# Side-chain swaps in a nanobody against a copper-binding protein

The target is a copper-binding protein from Betaproteobacteria.

Target sequence: MTFSLLAHRVGISLATLVCAASVFAQASAGLAQGEIRKVDKAAAKITIKHGDIPSIAMPPMTMVFGVKDAAWLENAKAGDKIRFDAVLEGGKYIVTRLEADR

Starting nanobody, numbered sequentially rather than by an antibody scheme: QVQLQESGGGLEQPGGSLRLSCATSGVISSLNAVGWYRQAPGKQRELVATFFSNGTTKYADFVEGRFTISRDNAKNTVYLQMNGLRPEDTAVYYCHALKQPPDSPDVNEYWGQGTQVTVSS

Modelled complex:
Amino acid sequence: MTFSLLAHRVGISLATLVCAASVFAQASAGLAQGEIRKVDKAAAKITIKHGDIPSIAMPPMTMVFGVKDAAWLENAKAGDKIRFDAVLEGGKYIVTRLEADR
Amino acid sequence: QVQLQESGGGLEQPGGSLRLSCATSGVISSLNAVGWYRQAPGKQRELVATFFSNGTTKYADFVEGRFTISRDNAKNTVYLQMNGLRPEDTAVYYCHALKQPPDSPDVNEYWGQGTQVTVSS
């Protein structure tokens, strides 16, 4: 086994690890921040005053979203600070990830 | 229903300027986003610039500071001031808008019919 092949595999692994860490960090840092303004559990809707939403290129504002999983709204309430992601799908803004923001 | 009508396209020389206008049929400040896309022959439609409801603007990288989007709420019109025109800016320019109805996750998308911009080589 030549040193160049071993160094190439290690270099690719380190580059892949760095790229993976960068992608993971960007994905985590890519979540929007917001505050829940209203929850409508029956209609599976949530109103969020949010910062930038990178995934849909949306600047800070207050918008209404559907949710991918209605169970996420069971303990959600106005005033909650959250991290989330959203997409434009089927003619609707939909929350696809929802986490507490301590 | 929002209707969009573009104007201001035409033929220009390299380095020249054009101002595109898009008149909206509704209250332009109620739109979540309004702006411009373009489509050159044989290419996909691509974003040029967007004016968001909060006053923020966004530009594609190829704009390189040459174009400026602005919105006039009193006239319900969005403008694209195009300076430093290049032959590669030759395309049909489309007005585009997004509107979320009150208390709804729905998003309505609207397109104008387009205005031709031609920059001679």

Every structure and outcome here is computed, and none is measured.

## CDR3 and the target's strands

Q: Could Ser104Ala, in CDR3, strengthen the binder's hold on the target?

A: No, predicted binding stays about level. Ser104 only grazes target Val64, and alanine grazes Val64 and Lys45, so the serine hydroxyl seems dispensable. The starting design remains the parent, the best design so far and the one from which the next mutant is made.

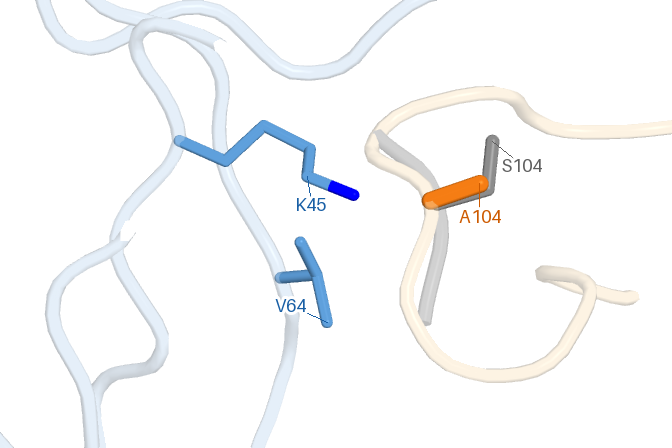
Ser104Ala beside target Lys45 and Val64, with the old side chain gray, the new one orange and target residues blue. Throughout, dashed lines are the polar contacts of just the one model drawn; the text counts only contacts that most of the models share.

Q: How does a mutant with Leu98Val and Pro105Met, both in CDR3, compare with the parent?

A: It is predicted to underperform. Valine loses Leu98's faint contact with target Tyr93. Methionine keeps proline's packing against target Lys45, Val64, Phe65 and Gly66 and its backbone hydrogen bond to Tyr93, and also reaches Lys92. Elsewhere, binder Gln100 gains target Met63, but binder Phe52 leaves target Met58 and binder Asp103 loses its salt bridge to target Lys45. The loop may miss proline's rigidity, though either swap could be responsible.

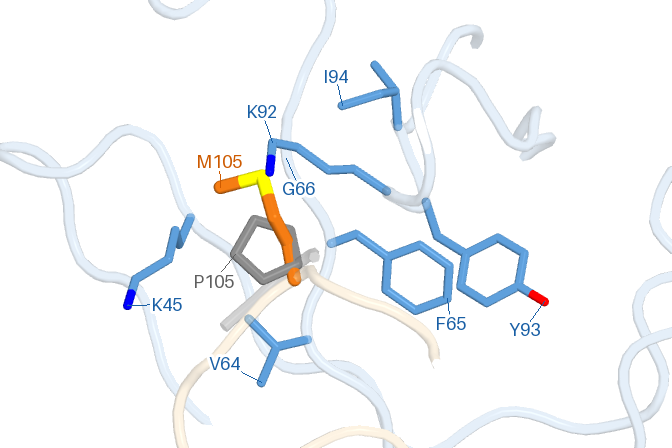
Pro105Met among target Lys45, Val64, Phe65, Gly66, Lys92 and Tyr93.

Q: How do the CDR3 swaps Gln100Trp and Val107Ile change binding?

A: They severely erode predicted binding. In the parent, Gln100 hydrogen-bonds to the backbone of target Val64, while Val107 rests against target Leu88, Lys92 and Tyr93. The mutant cannot be placed reliably. Both swaps add bulk, so crowding is plausible at either position.

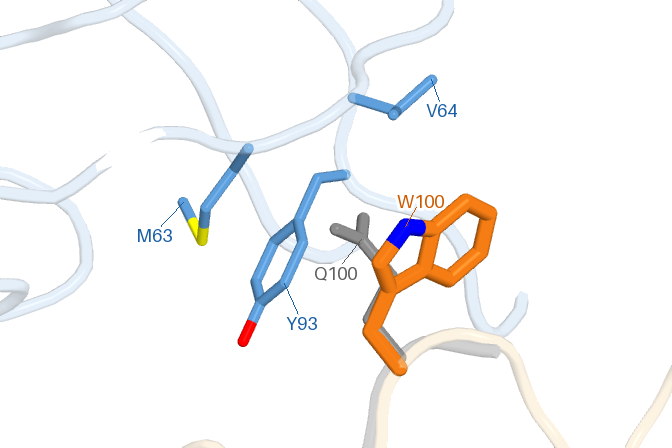
Gln100Trp laid onto the parent's pose, near target Met63, Val64 and Tyr93.

## CDR1 and CDR2 near the target's methionines

Q: Do Asn32Phe in CDR1 and Phe52Gly in CDR2 help or hurt?

A: They hurt badly in the prediction. Binder Phe52 lies against target Met58 and Pro59, a nonpolar surface suited to its ring, while binder Asn32 skims target Met61 and Met63. Glycine removes that ring, and a new one at position 32 apparently cannot compensate. With no dependable pose, the separate effects remain unknown.

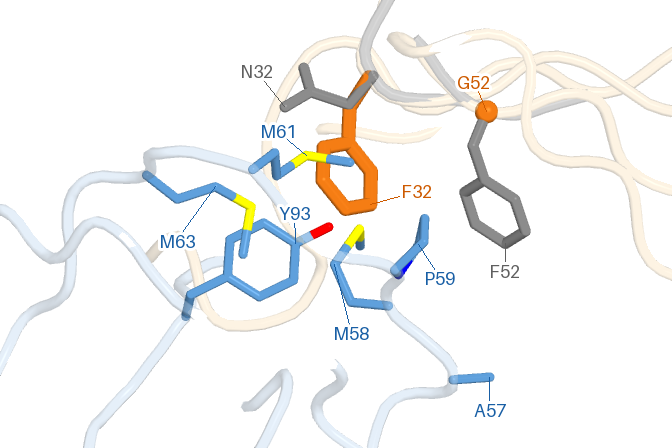
Phe52Gly and Asn32Phe laid onto the parent's pose, near target Met58, Pro59, Met61 and Met63.

Q: Could Phe52Tyr, together with Asp103Glu in CDR3, boost binding?

A: No, they are expected to reduce it. Tyrosine keeps target Pro59 but trades Met58 for Met61. Binder Asp103 forms salt bridges with target Lys38 and Lys45; glutamate loses the bridge to Lys45, though its backbone still hydrogen-bonds there. The shorter acid may fit these lysines better, but the tyrosine could share the blame.

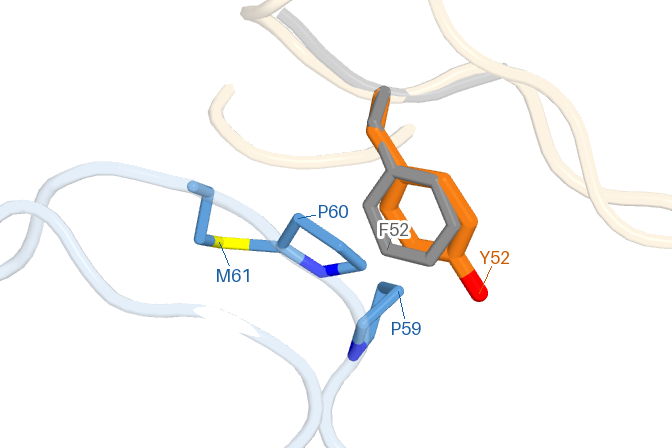
Phe52Tyr near target Pro59, Pro60 and Met61, with the parent laid onto the new pose.

Q: How does Ala33Leu, in CDR1, measure up against the parent?

A: It is predicted to roughly match the parent, and is not kept. Neither alanine nor leucine makes lasting contact with the target, so the added nonpolar surface seems to go unused.

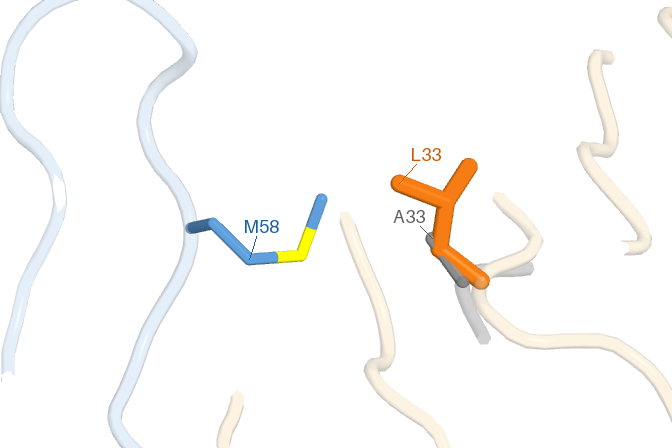
Ala33Leu with target Met58.

## Side chains and backbone along CDR3

Q: What does Gln100Val do to binding?

A: It weakens predicted binding. Glutamine both packs against target Val64 and hydrogen-bonds to its backbone. Valine is shorter and has no polar group, which may explain the loss, although the mutant's placement is too uncertain to show its contacts.

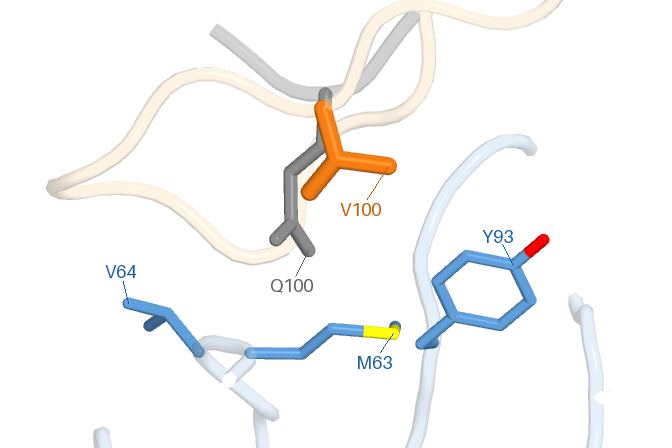
Gln100Val near target Met63, Val64 and Tyr93.

Q: Does pairing Gln100Glu with Asp103Lys help or hurt?

A: It is predicted to hurt, and the binder adopts a different pose. Position 100 leaves target Val64 to hydrogen-bond and pack with Thr62, while binder Lys103 finds no stable partner. A positive charge facing target Lys38 and Lys45 would be repelled, a plausible cause that this double swap cannot isolate.

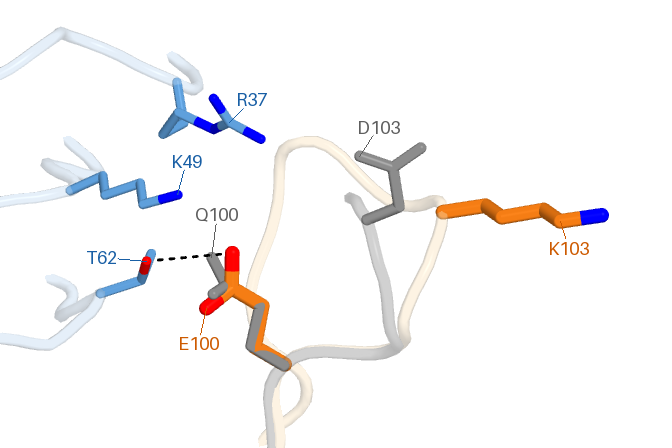
Gln100Glu and Asp103Lys with target Arg37, Lys49 and Thr62, the parent laid onto the new pose.

Q: Could Pro105Asp tighten binding?

A: No, computed binding falls sharply, and no convincing pose emerges. Proline lies against target Lys45 and the strand from Val64 to Gly66. Aspartate probably frees the loop's backbone while bringing a charge onto a largely nonpolar patch, where shedding water is costly.

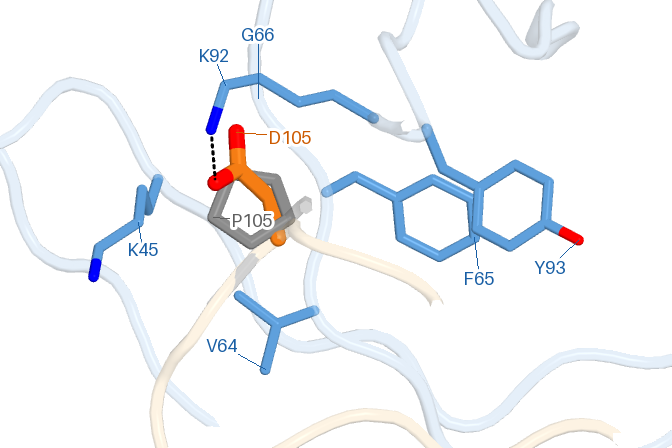
Pro105Asp among target Lys45, Val64, Phe65, Gly66 and Tyr93.

## CDR2 and CDR3 at the target's loops

Q: How does the CDR2 mutant with Phe52Ile and Thr56Arg compare with the parent?

A: It comes out about even in the prediction, so the parent stays. Isoleucine meets target Met61 instead of Met58 and Pro59, and arginine gives up threonine's contact with Pro59. Binder Asn54 also loses its hydrogen bond to target Pro60, and binder Val107 leaves target Leu88. New contacts may offset this: binder Asn32, Tyr37 and Thr50 engage target Met63, Ala57 and Pro59, respectively.

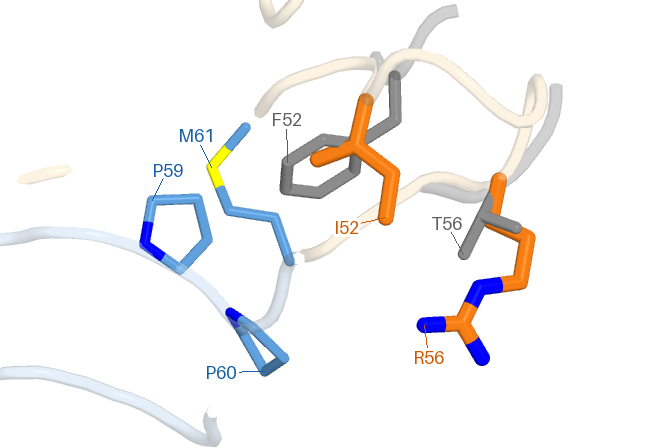
Phe52Ile and Thr56Arg near target Pro59, Pro60 and Met61, with the parent laid onto the new pose.

Q: Briefly, how does Asp106Arg in CDR3 change binding?

A: It leaves predicted binding much as it is, and is not kept. Aspartate's salt bridge with target Lys92 gives way to an arginine lying against that lysine despite their like charges. Perhaps water screens the charges, or the packing repays the lost attraction.

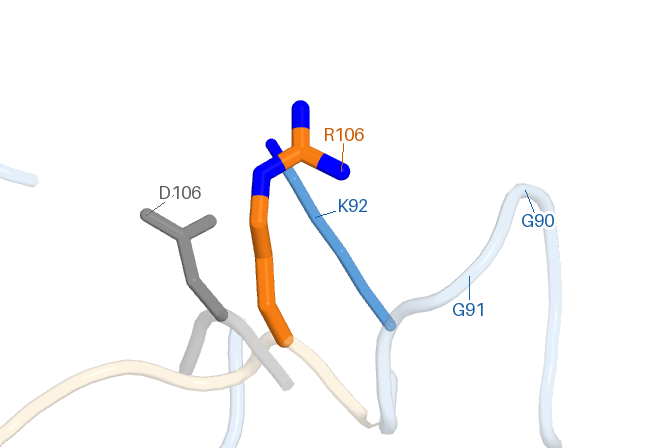
Asp106Arg beside target Gly90, Gly91 and Lys92.

Q: Does Val107Phe help or hurt?

A: It hurts greatly, by prediction. Valine nestles against target Leu88, Lys92 and Tyr93 while its backbone hydrogen-bonds to that of Gly91. The mutant has no trustworthy pose, suggesting that an aromatic ring is too large where the backbones come so close.

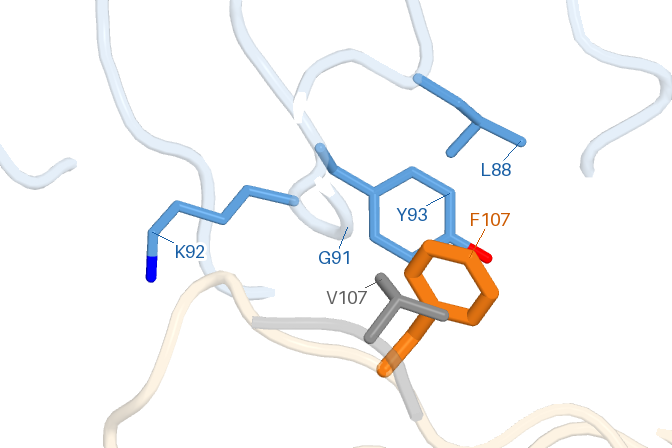
Val107Phe among target Leu88, Gly91, Lys92 and Tyr93.

Q: Could Lys58Arg, in CDR2, improve binding?

A: Yes, it is predicted to boost binding, and this mutant becomes the parent. Lysine only brushes target Ala57, whereas arginine forms a salt bridge with target Asp52 and lies against Pro59. The charge is unchanged, so arginine's longer reach and flat tip probably matter. Meanwhile, binder Gln100 gains target Met63, and binder Phe52 leaves target Met58.

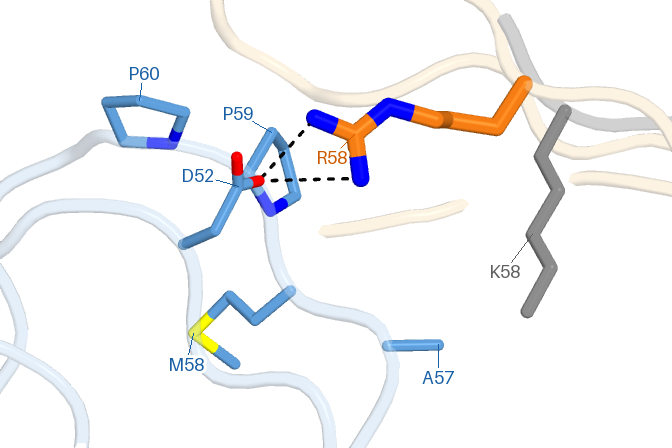
Lys58Arg with target Asp52, Ala57, Met58, Pro59 and Pro60.

Q: How do Arg58Phe and Gln100Met fare against this parent?

A: The mutant is predicted to fall short. Phenylalanine touches target Ala57 in place of Asp52 and Pro59. Methionine moves from target Met63 and Val64 to Tyr93, losing the hydrogen bond to Val64. Binder Asp103 also loses its salt bridges, while binder Phe52 and Val107 gain packing with target Met58 and Gly91, respectively. Nonpolar contact seems a poor substitute for these polar links.

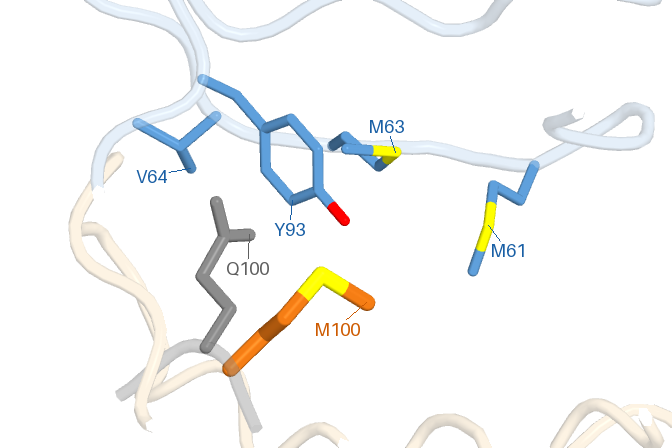
Gln100Met near target Met61, Met63, Val64 and Tyr93.

## CDR3 around target Val64 and Tyr93

Q: What effect do Gln100Met and Val107Gln have on binding?

A: They cut predicted binding steeply, leaving no reliable pose. Methionine lacks the amide that suits the backbone of target Val64, and glutamine brings a longer, polar side chain to valine's seat on target Leu88 and Tyr93. Either or both could be at fault.

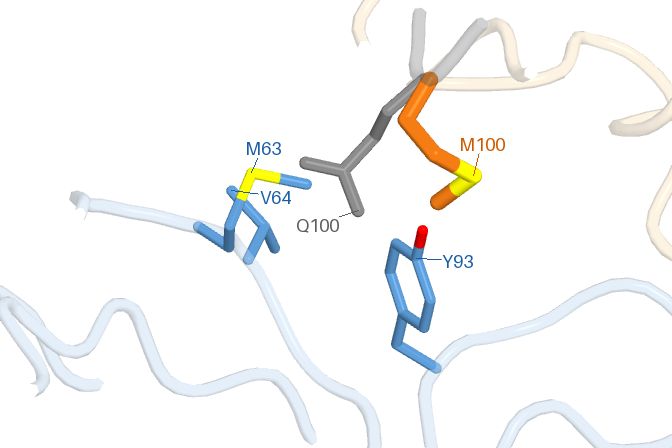
Gln100Met laid onto the parent's pose, near target Met63, Val64 and Tyr93.

Q: Does Ser104Val help or hurt?

A: It is predicted to hurt a great deal, and the binder's placement becomes uncertain. Serine's slight contact with target Val64 does not explain this. Since alanine is tolerated in the starting design, the larger, branched valine may disturb the loop's shape.

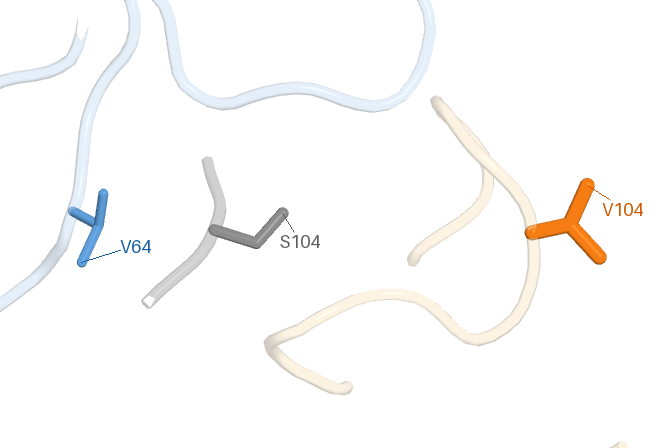
Ser104Val laid onto the parent's pose, beside target Val64.

Q: Could Leu98Arg and Asn108Thr, both in CDR3, strengthen binding?

A: Yes, modelled binding improves, and both swaps pass into the new parent. Where leucine barely reaches target Tyr93, arginine hydrogen-bonds to it. Binder Gln100 shifts its packing from target Met63 and Val64 to Tyr93, and binder Phe52 regains target Met58. Position 108 makes no persistent contact before or after. The contacts point toward arginine, but neither swap is tested alone.

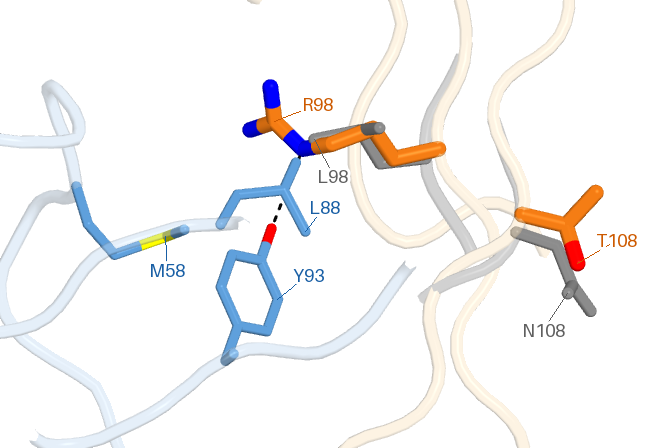
Leu98Arg and Asn108Thr with target Met58, Leu88 and Tyr93.

Q: How does Ser104Asn compare with the parent?

A: It is predicted to underperform by a wide margin. Asparagine, like serine, only grazes target Val64, so the contacts offer no explanation. As both valine and asparagine fare poorly here, size may matter more than polarity.

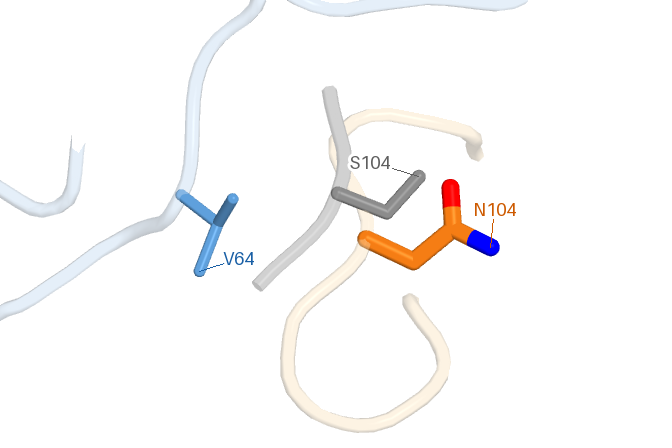
Ser104Asn beside target Val64, with the parent laid onto the new pose.

## The whole interface

The best design carries Lys58Arg, Leu98Arg and Asn108Thr. It is predicted to be far better than the starting nanobody, and its interface is modelled with confidence.

Final sequence: QVQLQESGGGLEQPGGSLRLSCATSGVISSLNAVGWYRQAPGKQRELVATFFSNGTTRYADFVEGRFTISRDNAKNTVYLQMNGLRPEDTAVYYCHARKQPPDSPDVTEYWGQGTQVTVSS

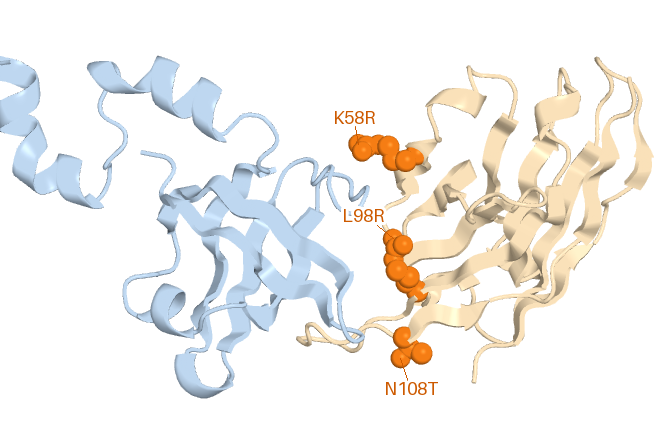
The final complex, with the target pale blue, the binder pale orange and the side chains that differ from the start as orange spheres.

In CDR3, the predictions favor proline at binder position 105, against the target's Val64 to Gly66 strand, and a compact valine at 107, against target Leu88 and Tyr93. Both also make backbone hydrogen bonds with the target. Around them, the preferred side chains are polar: glutamine at 100 for the backbone of target Val64, aspartate at 103 for target Lys38 and Lys45, and arginine at 98 for target Tyr93. The evidence for positions 98 and 103 comes only from paired swaps.

In CDR2, they favor arginine at binder position 58 to reach target Asp52, and a sizeable nonpolar side chain at binder position 52 for the target's Met58 to Met61 stretch. This side tolerates some rearrangement. Elsewhere, binder positions 33 and 106 accept the swaps tried without clear gain or loss.

The predictions argue against aspartate at 105, an aromatic ring at 107, valine at 100, and side chains larger than serine at 104, even though that position hardly touches the target. Paired swaps also caution against removing the side chain at binder position 52 or reversing the charge at 103.